Mutational analysis of a nanobody against an archaeal DNA-binding protein

The starting design was a 116-residue nanobody that sat mainly through its CDR2 loop against a largely helical surface of an archaeal DNA-binding protein.

Target: MRDEYVRWIEEALWALDTAKILHREARYNAAAFYAQQAAELAVKALLYYVNEAPWGHSVRILLERYFEGTNMKPVDELLEAARELDRHYIPARYPNAHPDGTPHEAYDESTSRRAIEAAERES

Starting nanobody: QLQLVESGGGLVQAGGSMRLSCAASGTSTFNWMGWHRQAPGKQRELVAKIILSFPIYDDSVKGRFTISRDNTKNTVYLQMNSLKVEDTAVYYCAAIPVGGGGKYYWGQGTQVTVSS

Folding the sequences together gives this model.
Amino acid sequence: MRDEYVRWIEEALWALDTAKILHREARYNAAAFYAQQAAELAVKALLYYVNEAPWGHSVRILLERYFEGTNMKPVDELLEAARELDRHYIPARYPNAHPDGTPHEAYDESTSRRAIEAAERES
Amino acid sequence: QLQLVESGGGLVQAGGSMRLSCAASGTSTFNWMGWHRQAPGKQRELVAKIILSFPIYDDSVKGRFTISRDNTKNTVYLQMNSLKVEDTAVYYCAAIPVGGGGKYYWGQGTQVTVSS
Repeated sequence: MRDEYVRWIEEALWALDTAKILHREARYNAAAFYAQQAAELAVKALLYYVNEAPWGHSVRILLERYFEGTNMKPVDELLEAARELDRHYIPARYPNAHPDGTPHEAYDESTSRRAIEAAERES
Repeated sequence: QLQLVESGGGLVQAGGSMRLSCAASGTSTFNWMGWHRQAPGKQRELVAKIILSFPIYDDSVKGRFTISRDNTKNTVYLQMNSLKVEDTAVYYCAAIPVGGGGKYYWGQGTQVTVSS
């Protein structure tokens, strides 16, 4: 039987691949959302590895818990990537996060590419 | 079939440095890779593991050892600095391949001997 953290690693990698597929198909808001999901799953895997119950959806907060729980100095580049991904969690999916228009109209190739690159740093 | 081959071991003076390599053979890719060591008369213990992009170290080696991975060569490295006599052990590479159902694979090991 697989250890719990391994299951979360495998799903994180699957979600990252899903984001890349969506990006290639010009589904940029969905790609940004799955980039956030990949990073969230990846950091939850790290928390499971150190026997902490992960909760919430903020990649930044989950990473801060990991750094604190392992007595690591925070890594600014990883926290910056996490902050970008957290900004996509709601606006990539919900019209009411925008003053007008839809999420798929608000997301473009460059935004989606940056989200995937941010998720790759966390994965 | 995944095979792991360690290299870079040998004899080194205390305070010195050594770099271990582990190459994964075949066409397999892996989710994560780690190094374990076994000193004479002791149980095999984790030294370092890289999970996704995150290195994890045993407390006894933090600040002295660095794990890294070159995905283009399917190779993981362990840079060992400020070596101590107590670092003497057989060092084993271990990995879990993508799609392998969480099965852990081991190399044959490489001897590291630190003399005072």

Numbering is sequential along each chain, and residues belong to the nanobody unless identified as the target's. Ile51 lay against target Tyr5, Ile9, Leu46 and Tyr49, and Leu52 against target Ile9, Leu13, Ala42 and Ser123. Ser53 hydrogen-bonded to the target backbone at Arg121 and Ser123, while Phe54 met target Leu46, Leu63, Leu78 and Glu122. Lys49 and Ile56 both touched target Tyr49, and Asn31 in CDR1 rested on target Ile9 and Leu13. All structures and changes in binding were computed, and none was checked by experiment.

Mutant 1. I51M, S53R and G102R together ranked far lower than the starting design. They put a flexible chain at the nonpolar Ile51 contact and added two large cations, one replacing the hydrogen-bonding Ser53. No reliable pose emerged, so the responsible mutation could not be identified.

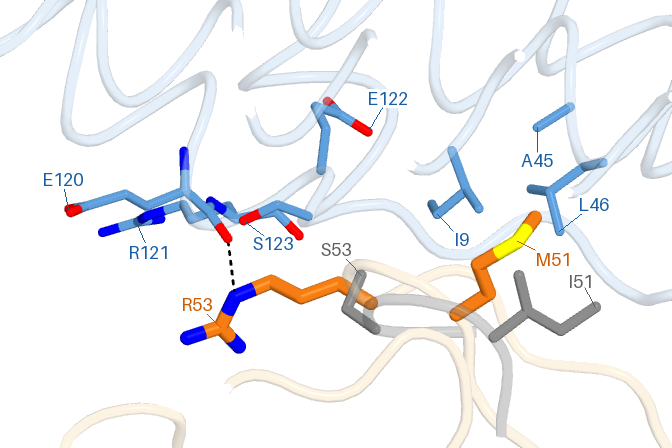
I51M and S53R near target Ile9, Leu46 and Arg121, with old side chains gray, new ones orange and target residues blue. These views use one predicted model apiece and draw its polar contacts as dashes; the text follows the consensus of the predictions, so the two can differ.

Mutant 2. With S53D and I96L, the nanobody was expected to be a much weaker binder than the start, and its placement was uncertain. Ile96 in CDR3 had only grazed target Val6. Aspartate at position 53 may have been repelled by target Glu122 and nearby backbone oxygens.

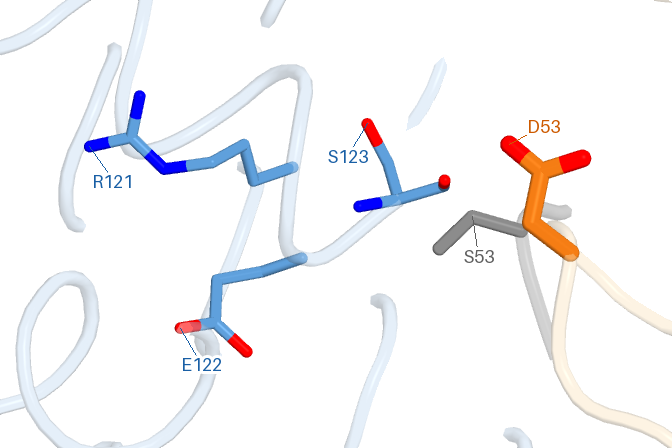
S53D beside target Arg121, Glu122 and Ser123.

Mutant 3. The pair I51L and G101K ranked far below the start and gave no dependable complex. Leucine kept the volume of Ile51 but moved its branch point, which may have spoiled the fit. Lysine also brought positive charge to a position that had brushed target Arg2.

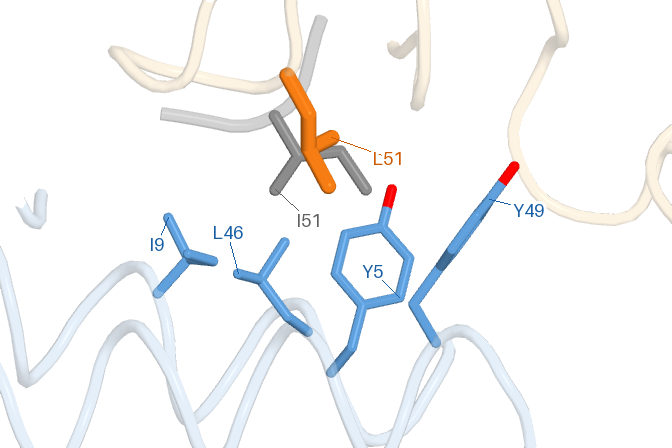
I51L among target Tyr5, Ile9, Leu46 and Tyr49.

Mutant 4. N31R with G101D was expected to be a weaker binder than the start. Its new contacts could not be established, but a long, charged arginine plausibly suited the nonpolar target Ile9 and Leu13 less well than the compact Asn31 had.

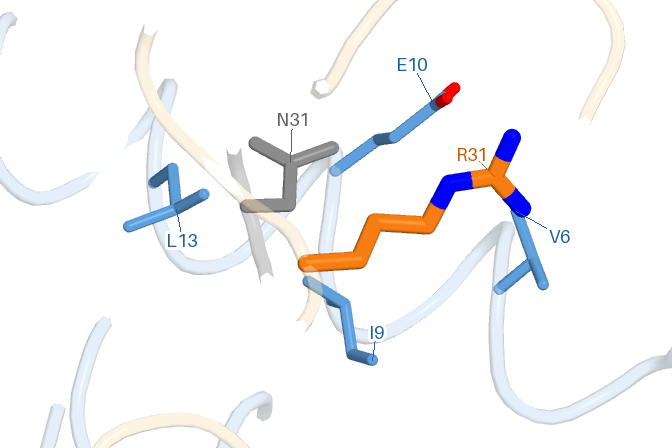
N31R near target Val6, Ile9, Glu10 and Leu13.

Mutant 5. Combining I51V and L52V lowered the ranking sharply from the start. Each mutation removed a carbon from a side chain that had lain against target Ile9 and its neighbours. Valines may have left that surface poorly covered, although the pose was too uncertain to confirm this.

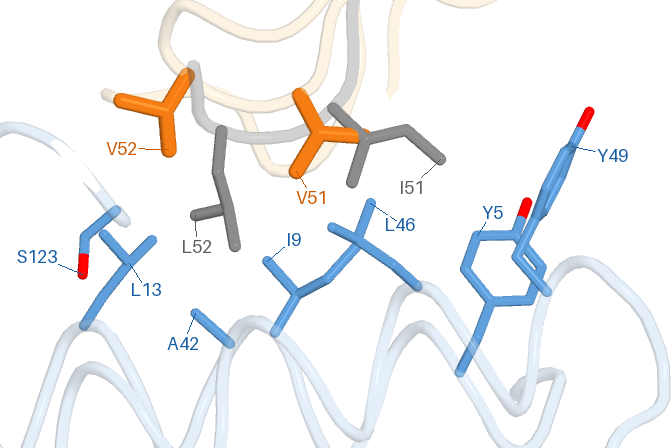
L52V and I51V, with the mutant laid onto the earlier design's pose, near target Ile9, Leu13 and Leu46.

Mutant 6. The mutant carrying I51F and G101E ranked far lower than the start, which remained the running best. It could not be placed reliably. A phenyl ring may have been too bulky among target Tyr5, Leu46 and Tyr49. Since methionine, leucine and valine had also appeared in low-ranking mutants, the site seemed to favor isoleucine's particular shape.

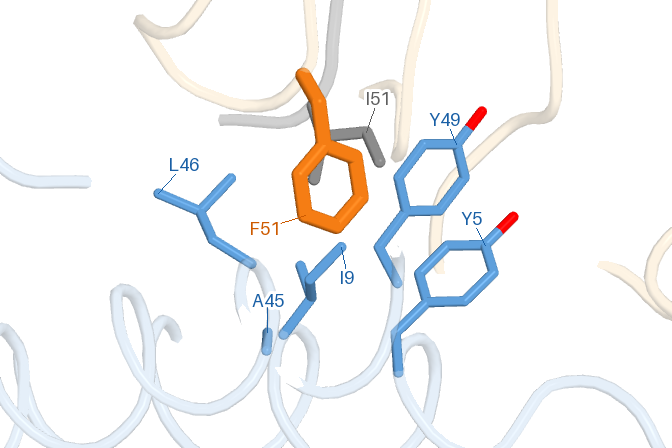
I51F among target Tyr5, Ile9, Leu46 and Tyr49.

Mutant 7. W32E and Y104R gave a nanobody expected to be a stronger binder, and it became the running best. Trp32 had scarcely reached target Tyr5, and Tyr104 had made no consistent contact. Both Glu32 and Arg104 hydrogen-bonded to that target tyrosine, whose hydroxyl can both donate and accept. Asn31 also gained contact with target Glu10, and Ile96 with target Val6. The new bonds probably helped, but their contributions were not separated.

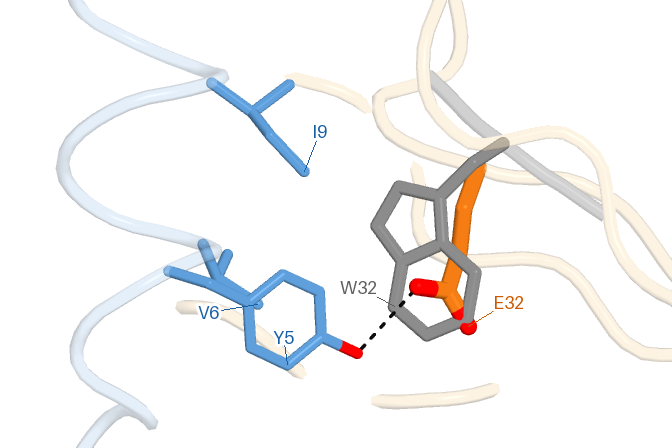
W32E beside target Tyr5, Val6 and Ile9.

Mutant 8. F54L plus R104K ranked below the running best. Leu54 kept target Leu46 and reached target Tyr66, but lost the ring's contacts with target Leu63, Leu78 and Glu122. Lys104 did not reproduce arginine's bond to target Tyr5. The Ser53 bond to target Ser123 and the Ile96 contact also disappeared, suggesting a generally looser interface.

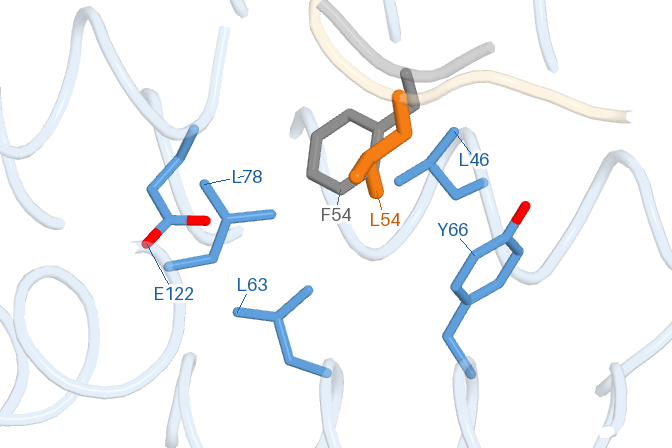
F54L among target Leu46, Leu63, Tyr66, Leu78 and Glu122.

Mutant 9. A weaker binder than the running best was expected from S53H with F54I. His53 retained the bond to the target backbone at Ser123 but not at Arg121, and Ile54 touched only target Leu46. Leu52 also lost target Leu13. A new backbone bond from Gly99 to target Glu10 apparently did not compensate.

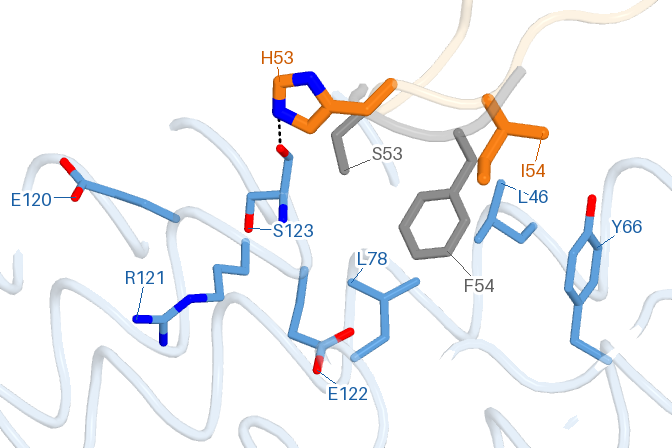
F54I and S53H near target Leu46, Leu78, Arg121 and Ser123.

Mutant 10. N31V, E32Q and I56V ranked higher than the running best, and all three were carried forward. Val31 gave up a hydrogen bond to target Glu10 but lay against target Val6, Ile9 and Glu10, a partly nonpolar patch that plausibly suited valine. Gln32 kept the bond to target Tyr5, and Val56 stayed on target Tyr49. Lys49 gained a bond to target Tyr49 and Phe54 reached target Tyr66, while Ile96 lost its packing and Arg104 its bond.

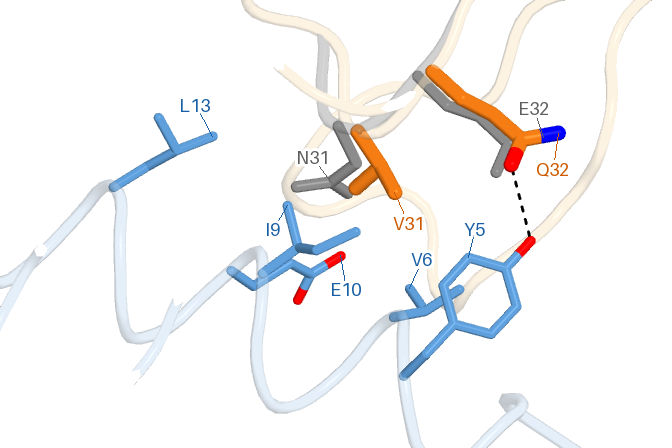
N31V and E32Q near target Tyr5, Val6, Ile9 and Glu10.

Mutant 11. V31T, Q32W and V56I left the ranking essentially unchanged and were not adopted. Thr31 lost target Val6, whereas Trp32 both bonded to and leaned on target Tyr5. Ile56 met target Tyr49 as valine had. The lost and gained contacts may have offset each other.

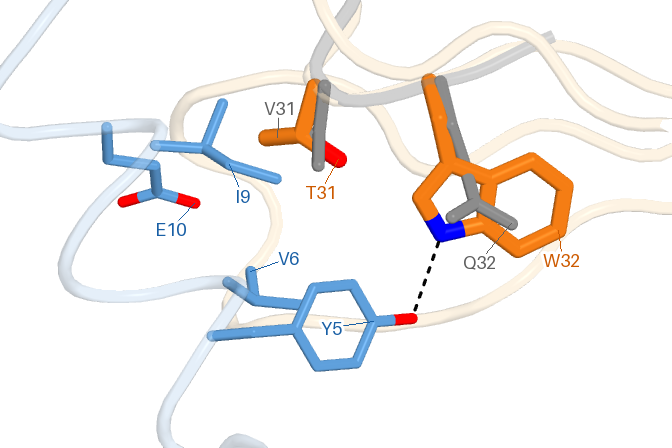
V31T and Q32W beside target Tyr5, Val6, Ile9 and Glu10.

Mutant 12. Introducing F30V and S53R was expected to give a weaker binder than the running best. Position 30 only skimmed target Leu13 before and after. Arg53 lay along target Arg121 and Ser123 without serine's hydrogen bond, suggesting that a small hydroxyl served this stretch of backbone better than added bulk.

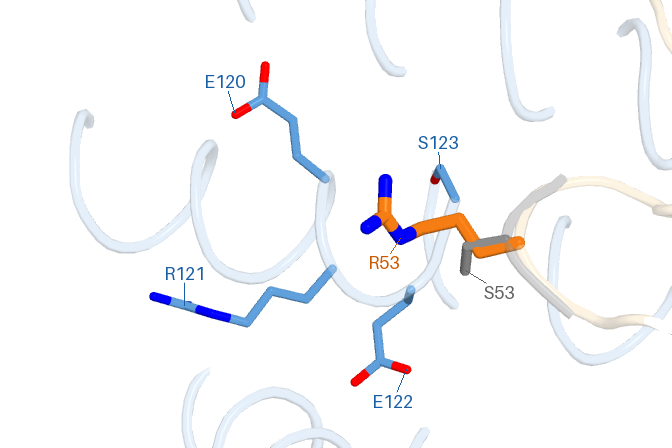
S53R beside target Glu120, Arg121, Glu122 and Ser123.

Mutant 13. Q32L together with L52W ranked far below the running best. Leu32 touched target Tyr5 but could not hydrogen-bond to it. Trp52 kept leucine's partners, added target Ala12 and bonded to target Ser123, while Thr29 reached target Leu13. The lost polar bond or strain from the large indole may have mattered, but the contacts did not explain so large a fall.

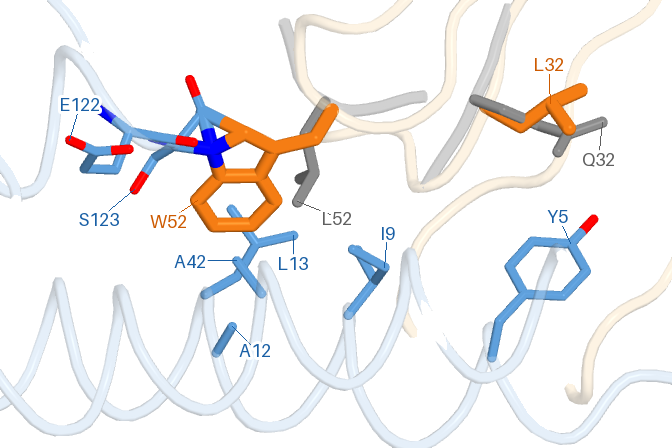
L52W and Q32L near target Tyr5, Ile9, Ala12, Leu13 and Ser123.

Mutant 14. K49W, S53Y and G99N were expected to produce a much weaker binder than the running best, and no trustworthy pose was found. The replaced residues had hydrogen-bonded to target Tyr49, Arg121 and Glu10, respectively. Two large rings and the loss of a flexible glycine may have disrupted those bonds.

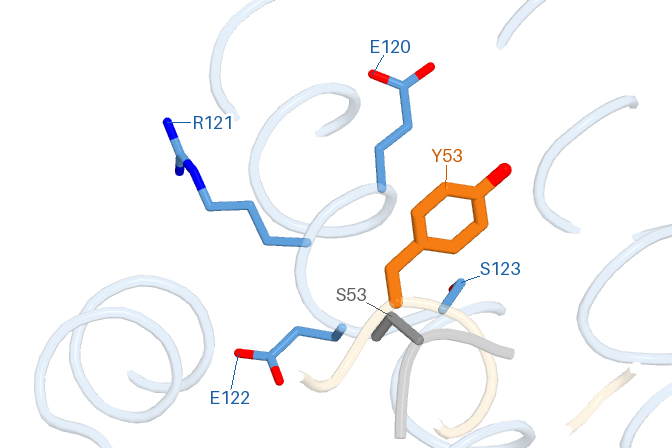
S53Y near target Arg121, Glu122 and Ser123.

Mutant 15. The combination of I51L and G102W ranked far lower than the running best, with its position on the target unresolved. Leucine again altered the shape of the Ile51 contact, but tryptophan could also have crowded target Arg2 and Val6, which Gly102 had lightly touched.

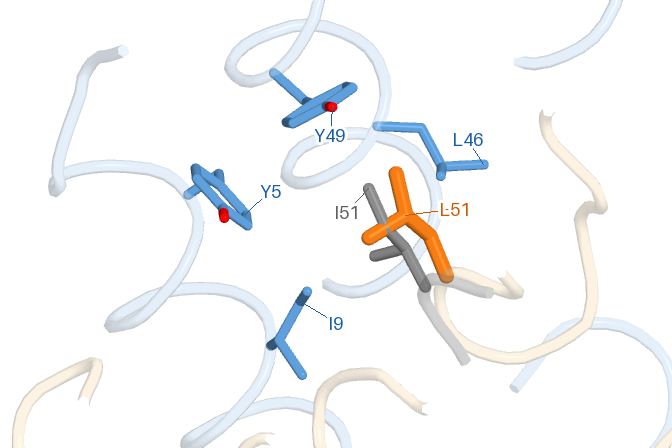
I51L beside target Tyr5, Ile9, Leu46 and Tyr49.

Mutant 16. With Q32E and L52S, the design was expected to be a stronger binder and became the running best. Glu32 kept the bond to target Tyr5. Ser52 gave up target Leu13 and Ala42, stayed on target Ile9 and bonded to the target backbone at Ser123. Lys49 gained a bond to target Tyr5 and Ile96 regained target Val6, although Phe54 lost target Tyr66. The added polar contacts appeared to outweigh the reduced packing.

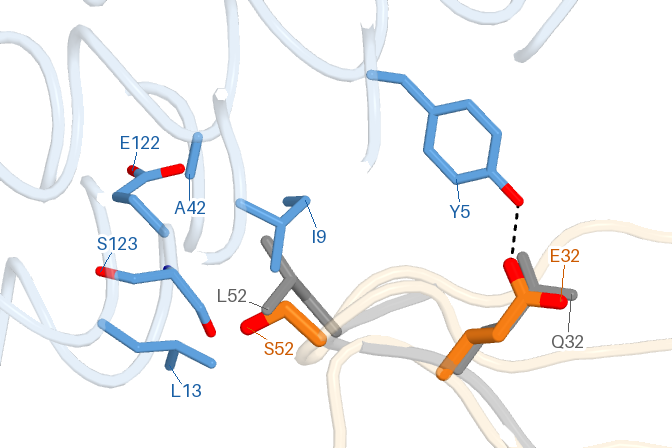
L52S and Q32E near target Tyr5, Ile9, Leu13 and Ser123.

Mutant 17. V31T, E32W and V56I ranked far below the new running best and yielded no reliable complex. This sequence differed from mutant 11 only in having Ser52 instead of Leu52. Serine's value therefore seemed to depend on its surroundings, perhaps on Val31 covering target Val6 or Glu32 bonding to target Tyr5.

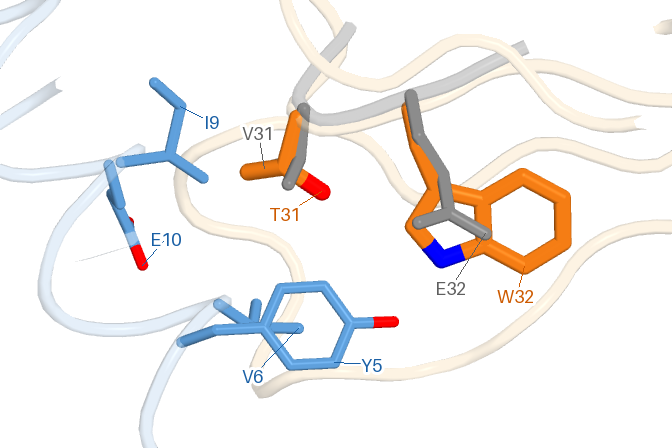
V31T and E32W near target Tyr5, Val6, Ile9 and Glu10.

Mutant 18. The mutant with S28V, E32W and G101K was expected to be a far weaker binder than the running best. Neither Val28 nor Lys101 made lasting contact. Trp32 bonded to and rested on target Tyr5, but Lys49 lost its bond there, and Ser52 lost both target Ile9 and its bond to target Ser123. The indole may have displaced these neighbours, a cost that new contacts from Val98 and Gly99 to target Glu10 apparently did not repay.

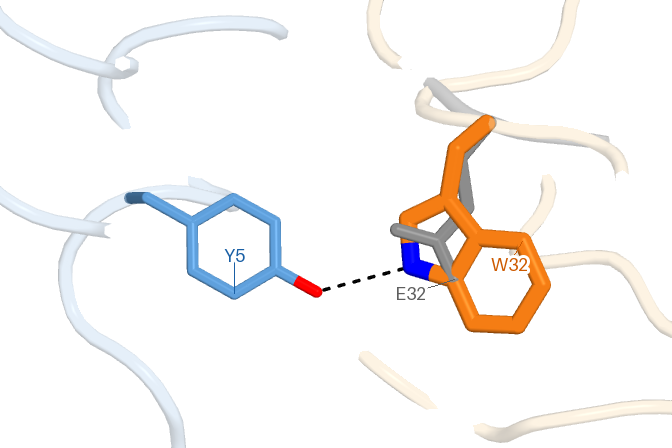
E32W beside target Tyr5.

Mutant 19. V31F and G101Q ranked far lower than the running best. Phe31 exchanged target Val6 for target Leu13, and Ile96 also lost target Val6. Gln101 only grazed target Arg2 and Glu10. The larger ring may have shifted the nanobody on this helix, although its effect was not isolated.

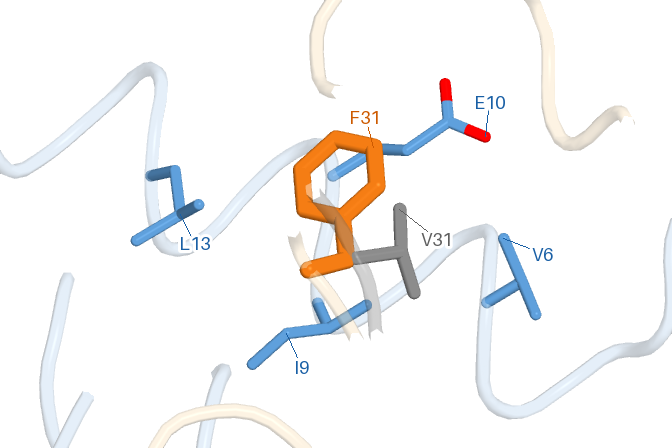
V31F near target Val6, Ile9, Glu10 and Leu13.

The best design overall was mutant 16, which carried N31V, W32E, L52S, I56V and Y104R. It ranked far higher than the start, and its interface was predicted with confidence.

Final nanobody: QLQLVESGGGLVQAGGSMRLSCAASGTSTFVEMGWHRQAPGKQRELVAKIISSFPVYDDSVKGRFTISRDNTKNTVYLQMNSLKVEDTAVYYCAAIPVGGGGKRYWGQGTQVTVSS

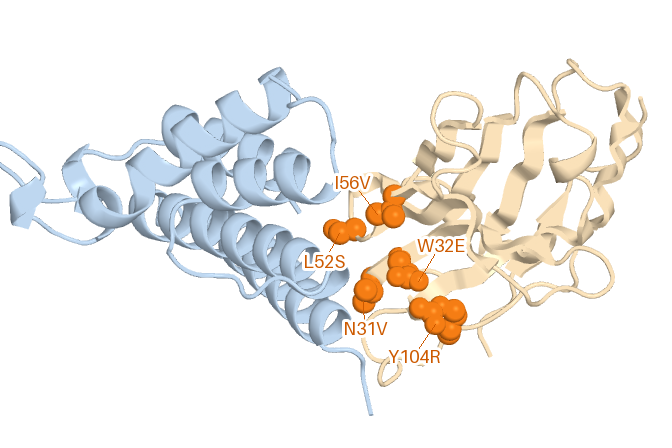
The final complex, with the target pale blue, the nanobody pale orange and side chains that differ from the start as orange spheres.

The predictions favored a closely fitted nonpolar core bordered by hydrogen bonds. Isoleucine at position 51 fitted among target Tyr5, Ile9, Leu46 and Tyr49, and an aromatic Phe54 spanned target Leu46 and Glu122. Compact branched side chains extended the core, with Val31 and Ile96 on target Val6 and Val56 on target Tyr49. Target Tyr5 drew polar partners in Glu32, Lys49 and Arg104, while small hydroxyl-bearing residues at positions 52 and 53 suited the target's C-terminal backbone, with Ser52 favored only in the company of Val31, Glu32 and Val56. The predictions disfavored mutants that replaced Ile51, Ser53 or Phe54, put bulky residues at positions 31 or 52, paired Trp32 with Ser52, or replaced the CDR3 glycines at 99, 101 or 102. Because mutations were made in groups, these preferences for individual positions remained inferences.